# Designing a minibinder for a Rieske protein

The surface this binder covers is made of strands and loops, with the hydrophobic side chains of valine, leucine and phenylalanine set among charged ones. It belongs to a Rieske 2Fe-2S domain-containing protein from Rhabdothermincola. All structures and binding changes here are computed, and none is confirmed by measurement.

Target: MGWTPVARSETVEPGAVVEITLDGREVVLWRGRSGVICVMDARCPHQWSPLGAEGRVDGDELVCTAHFWRFDREGCGTKVTVLGRRDPKADIRVHPSRERDGVVEVLLGTAQLEGPPQAEGGVAR

Starting binder: QRISRRRFERILRRKSRDIERLRRRLLRAAARRRAAGLPPANPDGLGEEFQDDADEFPRMVLNFRLFVAEFLAQ

Structure prediction before any mutation:
């Protein structure tokens, strides 16, 4: 088990969301205003929306534009109400990652392959 | 496309007004629903007839923030 090179650092520009398949798992690579690489599952835990297509970077959060859940670099999920209150939501899995010599590396464990989670009820907004 | 600071500020002011107008409309709708004794249909306290507007609000806010970020990066 060790660090796996998965992309060149220049391919993940600030504000970009890059989807790749890594050892049978779909993940997204992104970086926000901090410039720090973040690697997450490619599917929003809410309703399995594809973050490669529907994710947008805002500051240092990844926003799923299906229902506007936000995920910080630690994967903590939130949603901001009309009044500005930040309500907690489900978290997204973050894969340990780093950059060395212009290469993004991800630490892959021996974890089982994952399938889509069961859909949540339709009132979770 | 690069835009001038003056044009940026004008567009930003319009976006801000549109966001606040929608926010106030949603808050007033939620208040009317509470006053009528009706249960909330979503976390913002709105009825289903306002769901499209409630979904549009965070989209407008995100678009606003991305517009600012693009201008600052040009």
């Amino acid at each position: 088990m060790g660090w796996t090179p998965v992309a060149r650092s220049e391919t993940v520009e600030p504000g970009a969301v890059v989807e790749i398949t890594l050892d049978g798992r779909e993940v997204v690579l992104w970086r926000g205003r901090s410039g720090v690489i973040c690697v997450m599952d490619a599917r929003c835990p809410h309703q399995w929306s594809p973050l490669g297509a529907e994710g947008r970077v805002d500051g240092d959060e990844l926003v799923c534009t299906a229902h506007f859940w936000r995920f910080d670099r630690e994967g903590c999920g939130t949603k901001v109400t009309v009044l500005g209150r930040r309500d907690p939501k489900a978290d997204i899995r973050v894969h340990p990652s780093r950059e060395r010599d212009g290469v993004v590396e991800v630490l892959l464990g021996t974890a089982q392959l994952e399938g889509p989670p069961q859909a949540e009820g339709g009132v979770a907004r | 496309q690069r835009i001038s600071r003056r044009r940026f500020e004008r567009i930003l002011r319009r976006k801000s007004r549109d966001i606040e107008r929608l926010r106030r409309r949603l808050l007033r709708a939620a208040a009317r629903r509470r006053a009528a004794g009706l249960p909330p249909a979503n976390p913002d306290g709105l009825g289903e007839e306002f769901q499209d507007d409630a979904d549009e609000f965070p989209r407008m806010v995100l678009n606003f923030r991305l517009f600012v970020a693009e201008f600052l990066a040009q």

The 74-residue binder meets the target through helix 1, helix 2 and the loop between them. Each mutant is built from and compared with the template, the best design so far. Residues belong to the binder unless assigned to the target.

## Mutant 1

Q: How does N42G/P58D affect affinity for the target?

A: Predicted affinity increases, and this becomes the template. Loop position 42 has no steady contact before or after. In helix 2, D58 lies against target F68 as P58 does, while R23 loses its hydrogen bond to the target V82 backbone. Removing a proline may steady the helix, but the two mutations cannot be separated.

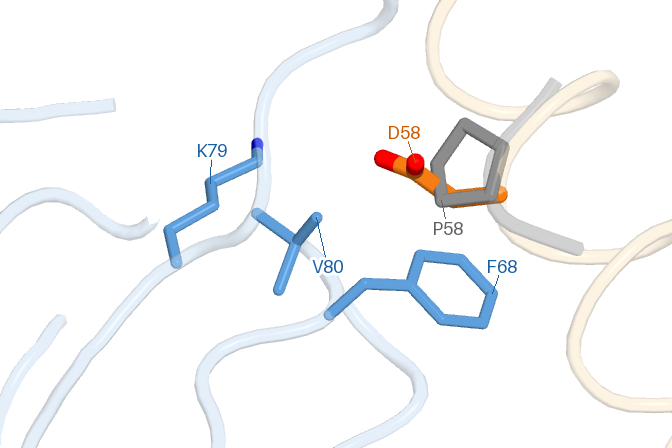
P58D near target F68, K79 and V80, with the old side chain gray, the new one orange and target residues blue. The close-ups each come from a single predicted structure, whose polar contacts are dashed; the text follows the consensus of the predictions, so the two can differ.

## Mutant 2

Q: What happens to affinity when D53L/R59Q is introduced?

A: Predicted affinity falls sharply, and no reliable binding position emerges. Both sites are in helix 2, where D53 has no lasting target contact and R59 rests on target F68. Arginine's long side chain may cover that ring better than glutamine's.

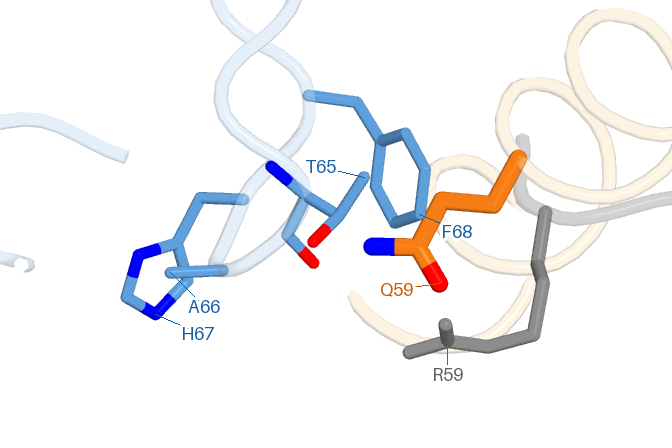
R59Q overlaid on the template's pose, near target T65, A66, H67 and F68.

## Mutant 3

Q: Does L26F/Q51R make this a better binder?

A: No, it is predicted to be worse. F26 in helix 1 keeps leucine's contact with target V82, but L27 loses its own, perhaps crowded by the ring. Position 51 in helix 2 only grazes target R125 either way. New salt bridges, from D44 and D58 to target R125 and from D58 to target K79, accompany the loss of D55's bridge to target R125.

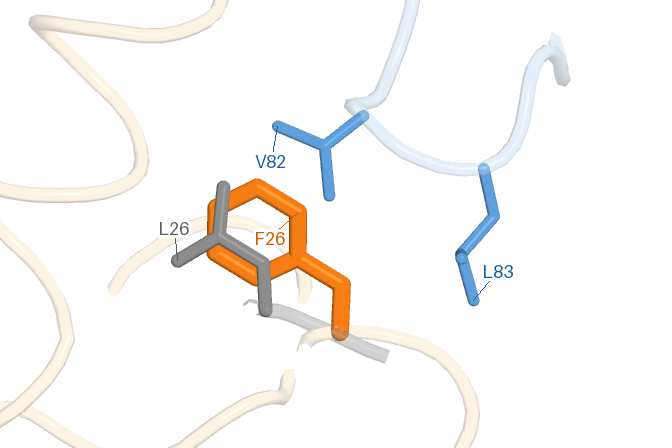
L26F beside target V82 and L83.

## Mutant 4

Q: Does L26M/L62M weaken or strengthen the grip?

A: It greatly weakens the predicted grip. In helix 2, L62 nestles among target R56, D58, V63 and F68, whereas M62 reaches only target V63 and F68. M26 still touches target V82, but L27 no longer does. Binder D58 gains a salt bridge to target K79, yet flexible methionine may fit less snugly than branched leucine.

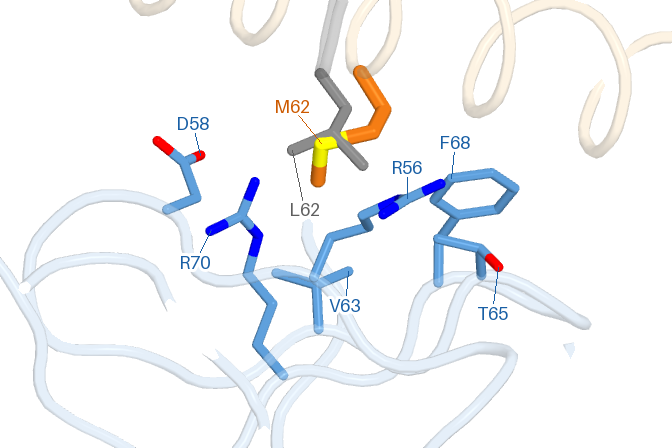
L62M among target R56, D58, V63 and F68.

## Mutant 5

Q: How does P43L/L62Q compare with the template?

A: It falls short in predicted affinity and sits differently on the target. Loop residue P43 brushes target T81, R85, D87 and R125, while L43 holds no steady contact. Q62 keeps target F68 and hydrogen-bonds to the target V80 backbone, but leaves target R56, D58 and V63. A polar amide probably suits leucine's niche poorly.

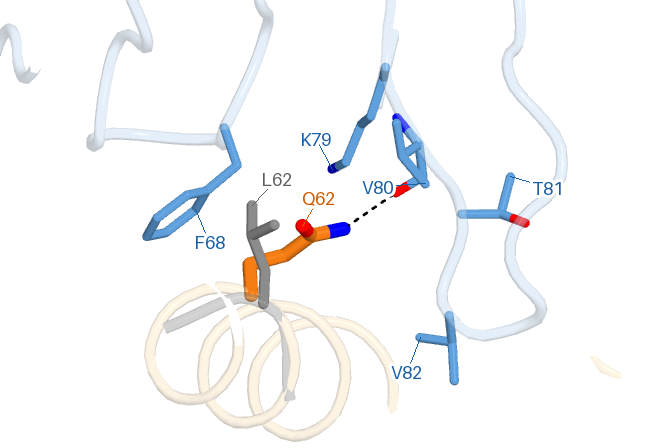
L62Q near target F68 and V80, with the old binder overlaid on the new pose.

## Mutant 6

Q: If I introduce L62F/R65K, what happens to binding?

A: Predicted binding decreases greatly. F62 keeps target R56, V63 and F68 but trades target D58 for target T65. K65, also in helix 2, retains arginine's salt bridge to target D58 and stays near the like-charged target R70, but loses the packing against that aspartate. Although binder D58 gains a bridge to target K79, the result suggests that shape matters alongside charge.

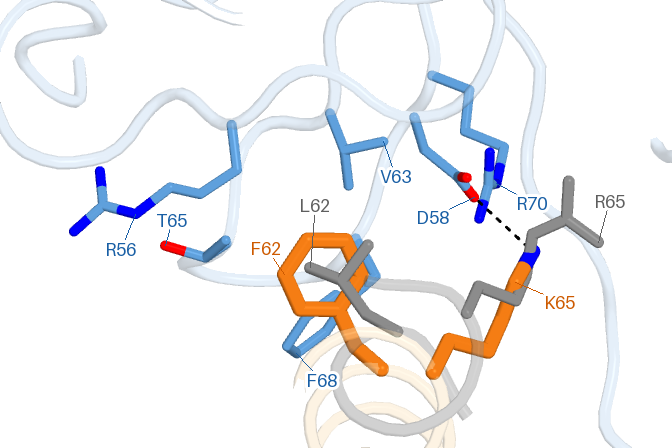
L62F/R65K near target D58, V63, T65, F68 and R70.

## Mutant 7

Q: What effect does K15M/L22F/E70R have on affinity?

A: Predicted affinity increases, making this the template. Positions 15 and 22 in helix 1 and 70 in helix 2 have no steady target contact before or after. Elsewhere, D44 swaps packing on target T81 for target L83 and forms a salt bridge with target R85. D55 meets target H67, and L27 leaves target V82. The benefit may come indirectly, through the binder's fold.

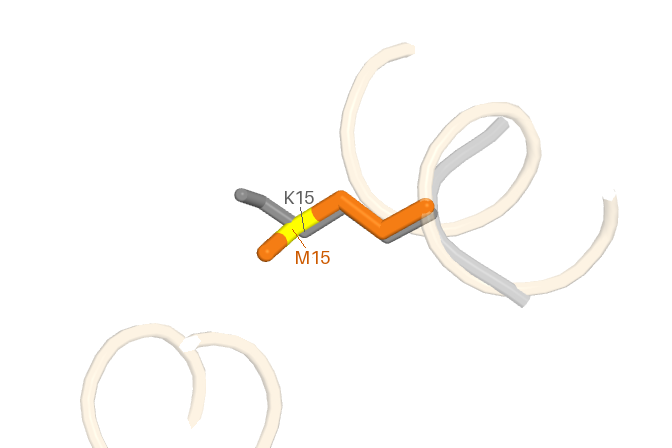
K15M, with no target residue close enough to draw.

## Mutant 8

Q: What happens to affinity with P43Y/D44Y/R65Y?

A: Predicted affinity falls steeply, with no dependable pose. In the template, P43 rests on target T81. D44 hydrogen-bonds to target T81 and the backbone of target V82 and L83, and pairs with target R85, while R65 pairs with target D58. Bulky, neutral tyrosines cannot supply those salt bridges and may crowd the loop.

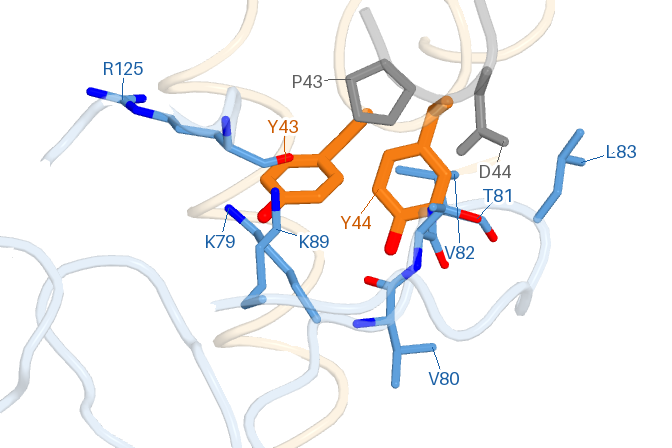
P43Y/D44Y overlaid on the template's pose, near target T81, V82, L83 and R125.

## Mutant 9

Q: Does P43V/R65K make a better binder?

A: No, the prediction is far worse, and the binder's placement is uncertain. Valine replaces the proline lying on target T81, possibly loosening the loop. Lysine keeps the charge that faces target D58 but lacks arginine's flat, hydrogen-bonding tip. Either change could be responsible.

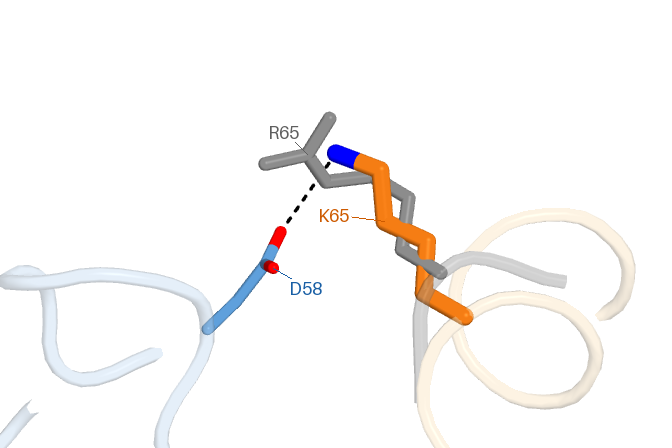
R65K beside target D58.

## Mutant 10

Q: Would L27V/R59I strengthen or weaken the grip?

A: It weakens the predicted grip considerably, leaving no trustworthy pose. L27 in helix 1 normally touches target L83, and R59 covers target F68. Both replacements are shorter and branch near the backbone, so they may lack reach and suit a helix less well.

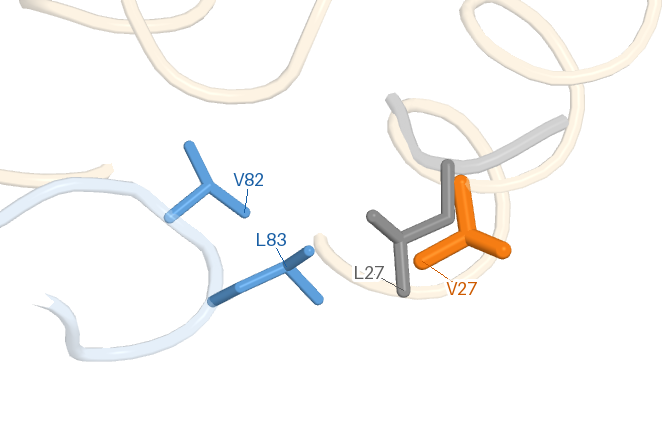
L27V overlaid on the template's pose, near target V82 and L83.

## Mutant 11

Q: How does A54L/F64R measure up to the template?

A: It outperforms the template in predicted affinity and replaces it. In helix 2, A54 skims target V82, L54 skims target V82 and R125, and position 64 has no steady contact either way. L27 regains target V82 as L26 loses it, and the P43 backbone hydrogen-bonds to target R85. D44 packs against target T81 but gives up hydrogen bonds to target T81 and L83. These exchanges do not clearly explain the gain.

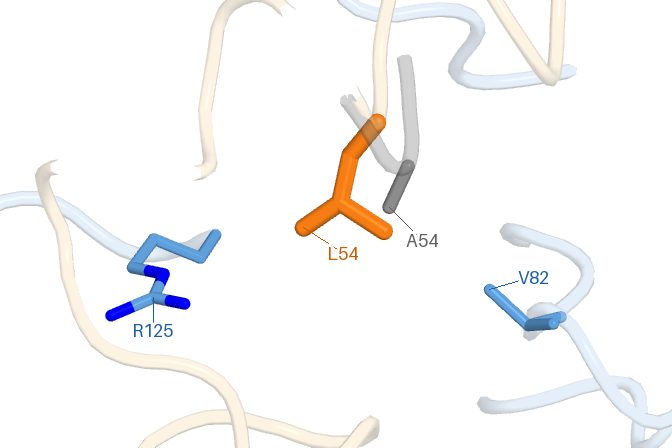
A54L near target V82 and R125.

## Mutant 12

Q: If I make F22Q/V61L, what happens to binding?

A: Predicted binding decreases sharply, and no clear pose remains. Neither F22 in helix 1 nor V61 in helix 2 steadily touches the target, so contacts offer no explanation. A polar residue at 22 or a larger one at 61 might disturb the binder's own packing.

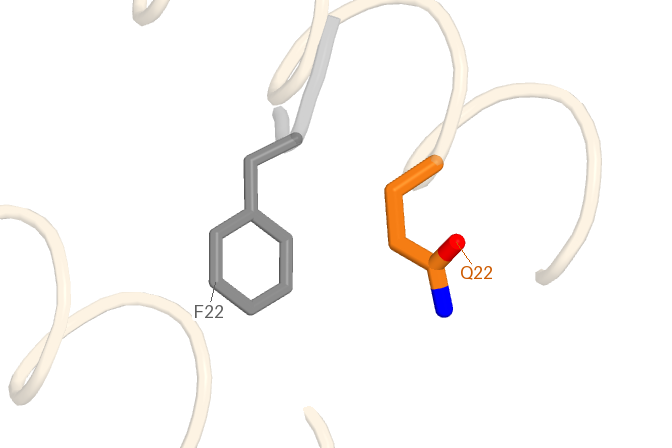
F22Q overlaid on the template's pose, with no target residue near enough to show.

## Mutant 13

Q: How does E48Y/D55L/L62Q affect affinity?

A: Predicted affinity decreases greatly, without a reliable pose. Along the template's helix 2, E48 meets target R125, D55 meets target H67, and L62 meets target D58, V63 and F68. The mutant removes acids from beside an arginine and a histidine and makes a hydrophobic contact polar, any of which could be costly.

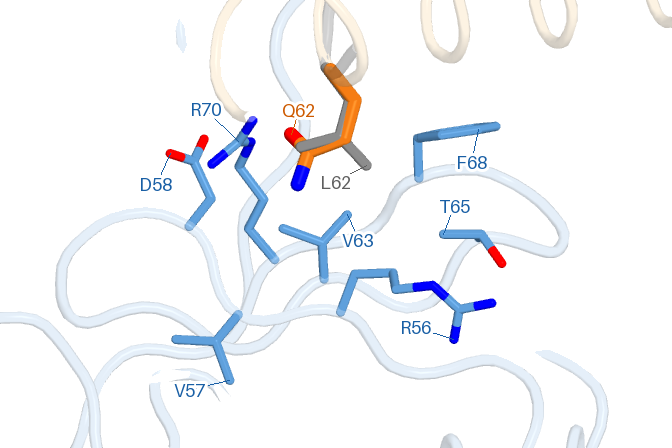
L62Q overlaid on the template's pose, near target D58, V63 and F68.

## Mutant 14

Q: What happens to affinity when R23A/E48V is introduced?

A: Predicted affinity falls a long way, and the docking is uncertain. R23 in helix 1 lies against target V82 and hydrogen-bonds to its backbone, a role alanine's methyl group cannot fill. Valine at 48 also lacks the charge that probably suits target R125.

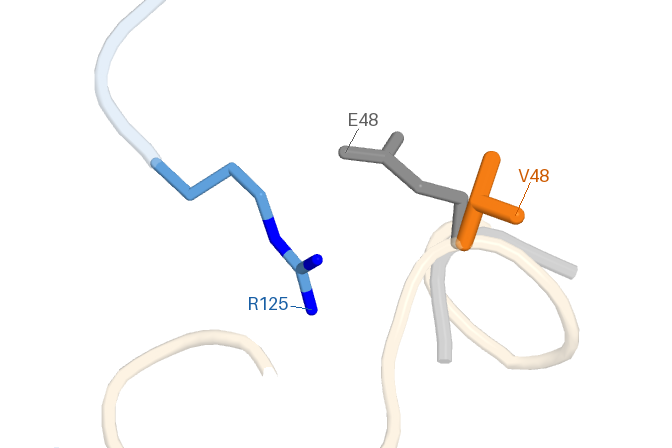
E48V overlaid on the template's pose, beside target R125.

## Mutant 15

Q: Does L26E/P43A improve the binder?

A: No, it is predicted to be much worse. Position 26 loses its faint touch on target V82, and position 43 its backbone hydrogen bond to target R85. L27 leaves target V82, while D44 loses its hydrogen bond there and its packing on target T81. L54 now meets target V82 and D55 meets target F68. A charge beside the hydrophobic patch or a looser loop may be to blame.

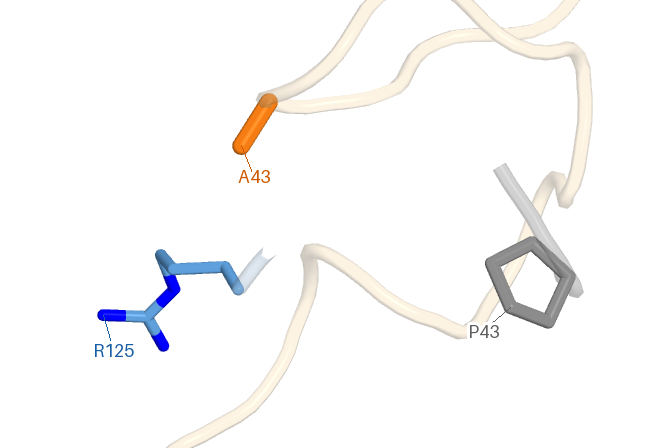
P43A near target R125, with the old binder overlaid on the new pose.

## Mutant 16

Q: Does L46I/D55Y/F57L tighten or loosen the grip?

A: It loosens the predicted grip greatly, and no convincing pose is found. In the template, the backbone of loop residue L46 hydrogen-bonds to target R125, D55 touches target H67, and F57 in helix 2 covers target V82. Isoleucine may reshape the loop, tyrosine may crowd the histidine, and leucine offers the valine less surface.

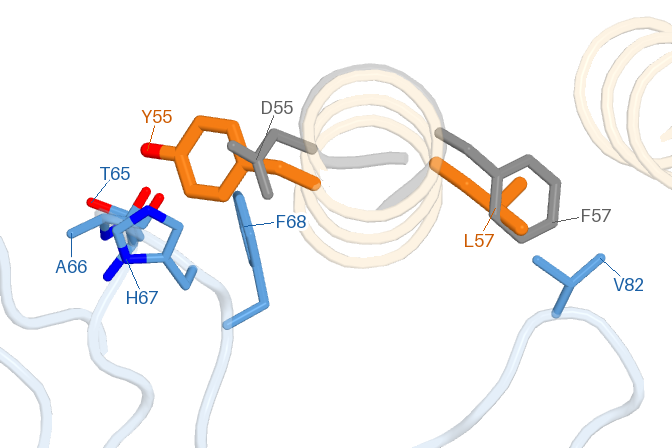
D55Y/F57L overlaid on the template's pose, near target H67, F68 and V82.

## Mutant 17

Q: How does L46G/D58N compare with the template?

A: Its predicted affinity falls short. G46 loses the backbone hydrogen bond to target R125. N58 stays on target F68 but exchanges the salt bridge with target K79 for a hydrogen bond to the target V80 backbone. Q51 gains contacts with target K79 and R125, and D52 pairs with target R125. However, R23 loses packing on target V82, P43 its bond to target R85, and D44 packing on target T81. Lost charge and a more flexible loop are both plausible causes.

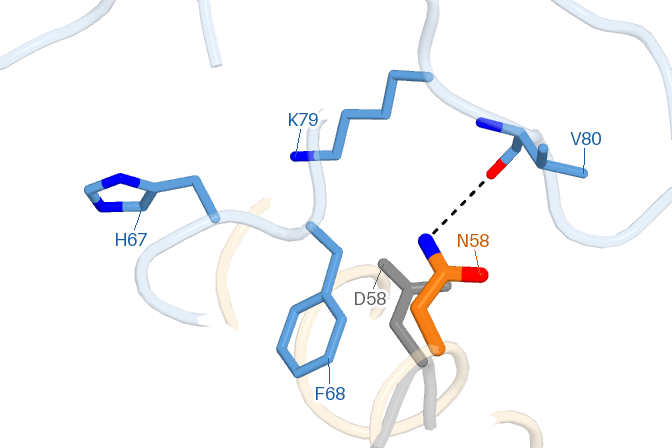
D58N near target H67, F68, K79 and V80.

## What does this target want from a binder?

The best design is mutant 11, which carries K15M/L22F/N42G/A54L/P58D/F64R/E70R. It is predicted to bind far better than the start, and its modelled interface is confident.

Final binder: QRISRRRFERILRRMSRDIERFRRRLLRAAARRRAAGLPPAGPDGLGEEFQDDLDEFDRMVLNRRLFVARFLAQ

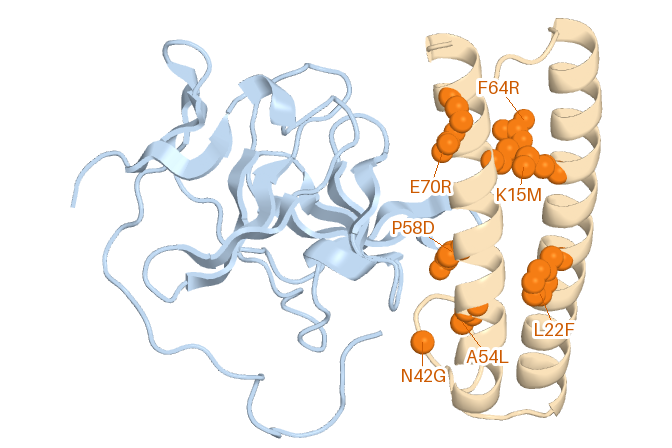
The final complex, with the target pale blue, the binder pale orange and side chains that differ from the start as orange spheres.

No mutation is tested alone, so these preferences are inferences. Around target V82 and L83, the predictions favor hydrophobic L27 and F57, with R23 and D44 hydrogen-bonding to the target V82 backbone. Proline at 43 and leucine at 46 appear to suit a loop whose backbone engages target R85 and R125.

Along helix 2, they favor leucine at 62 against target V63 and F68, arginine at 59 on target F68, and arginine at 65 paired with target D58. Acids suit position 48 near target R125, 55 near target H67, and 58 near target K79.

The predictions argue against removing those charges, shortening the side chains around target V82, or trusting similar replacements such as methionine at 62 and lysine at 65. They favor preserving the interface side chains while exploring positions with little target contact, though mutant 12 shows that even those need care.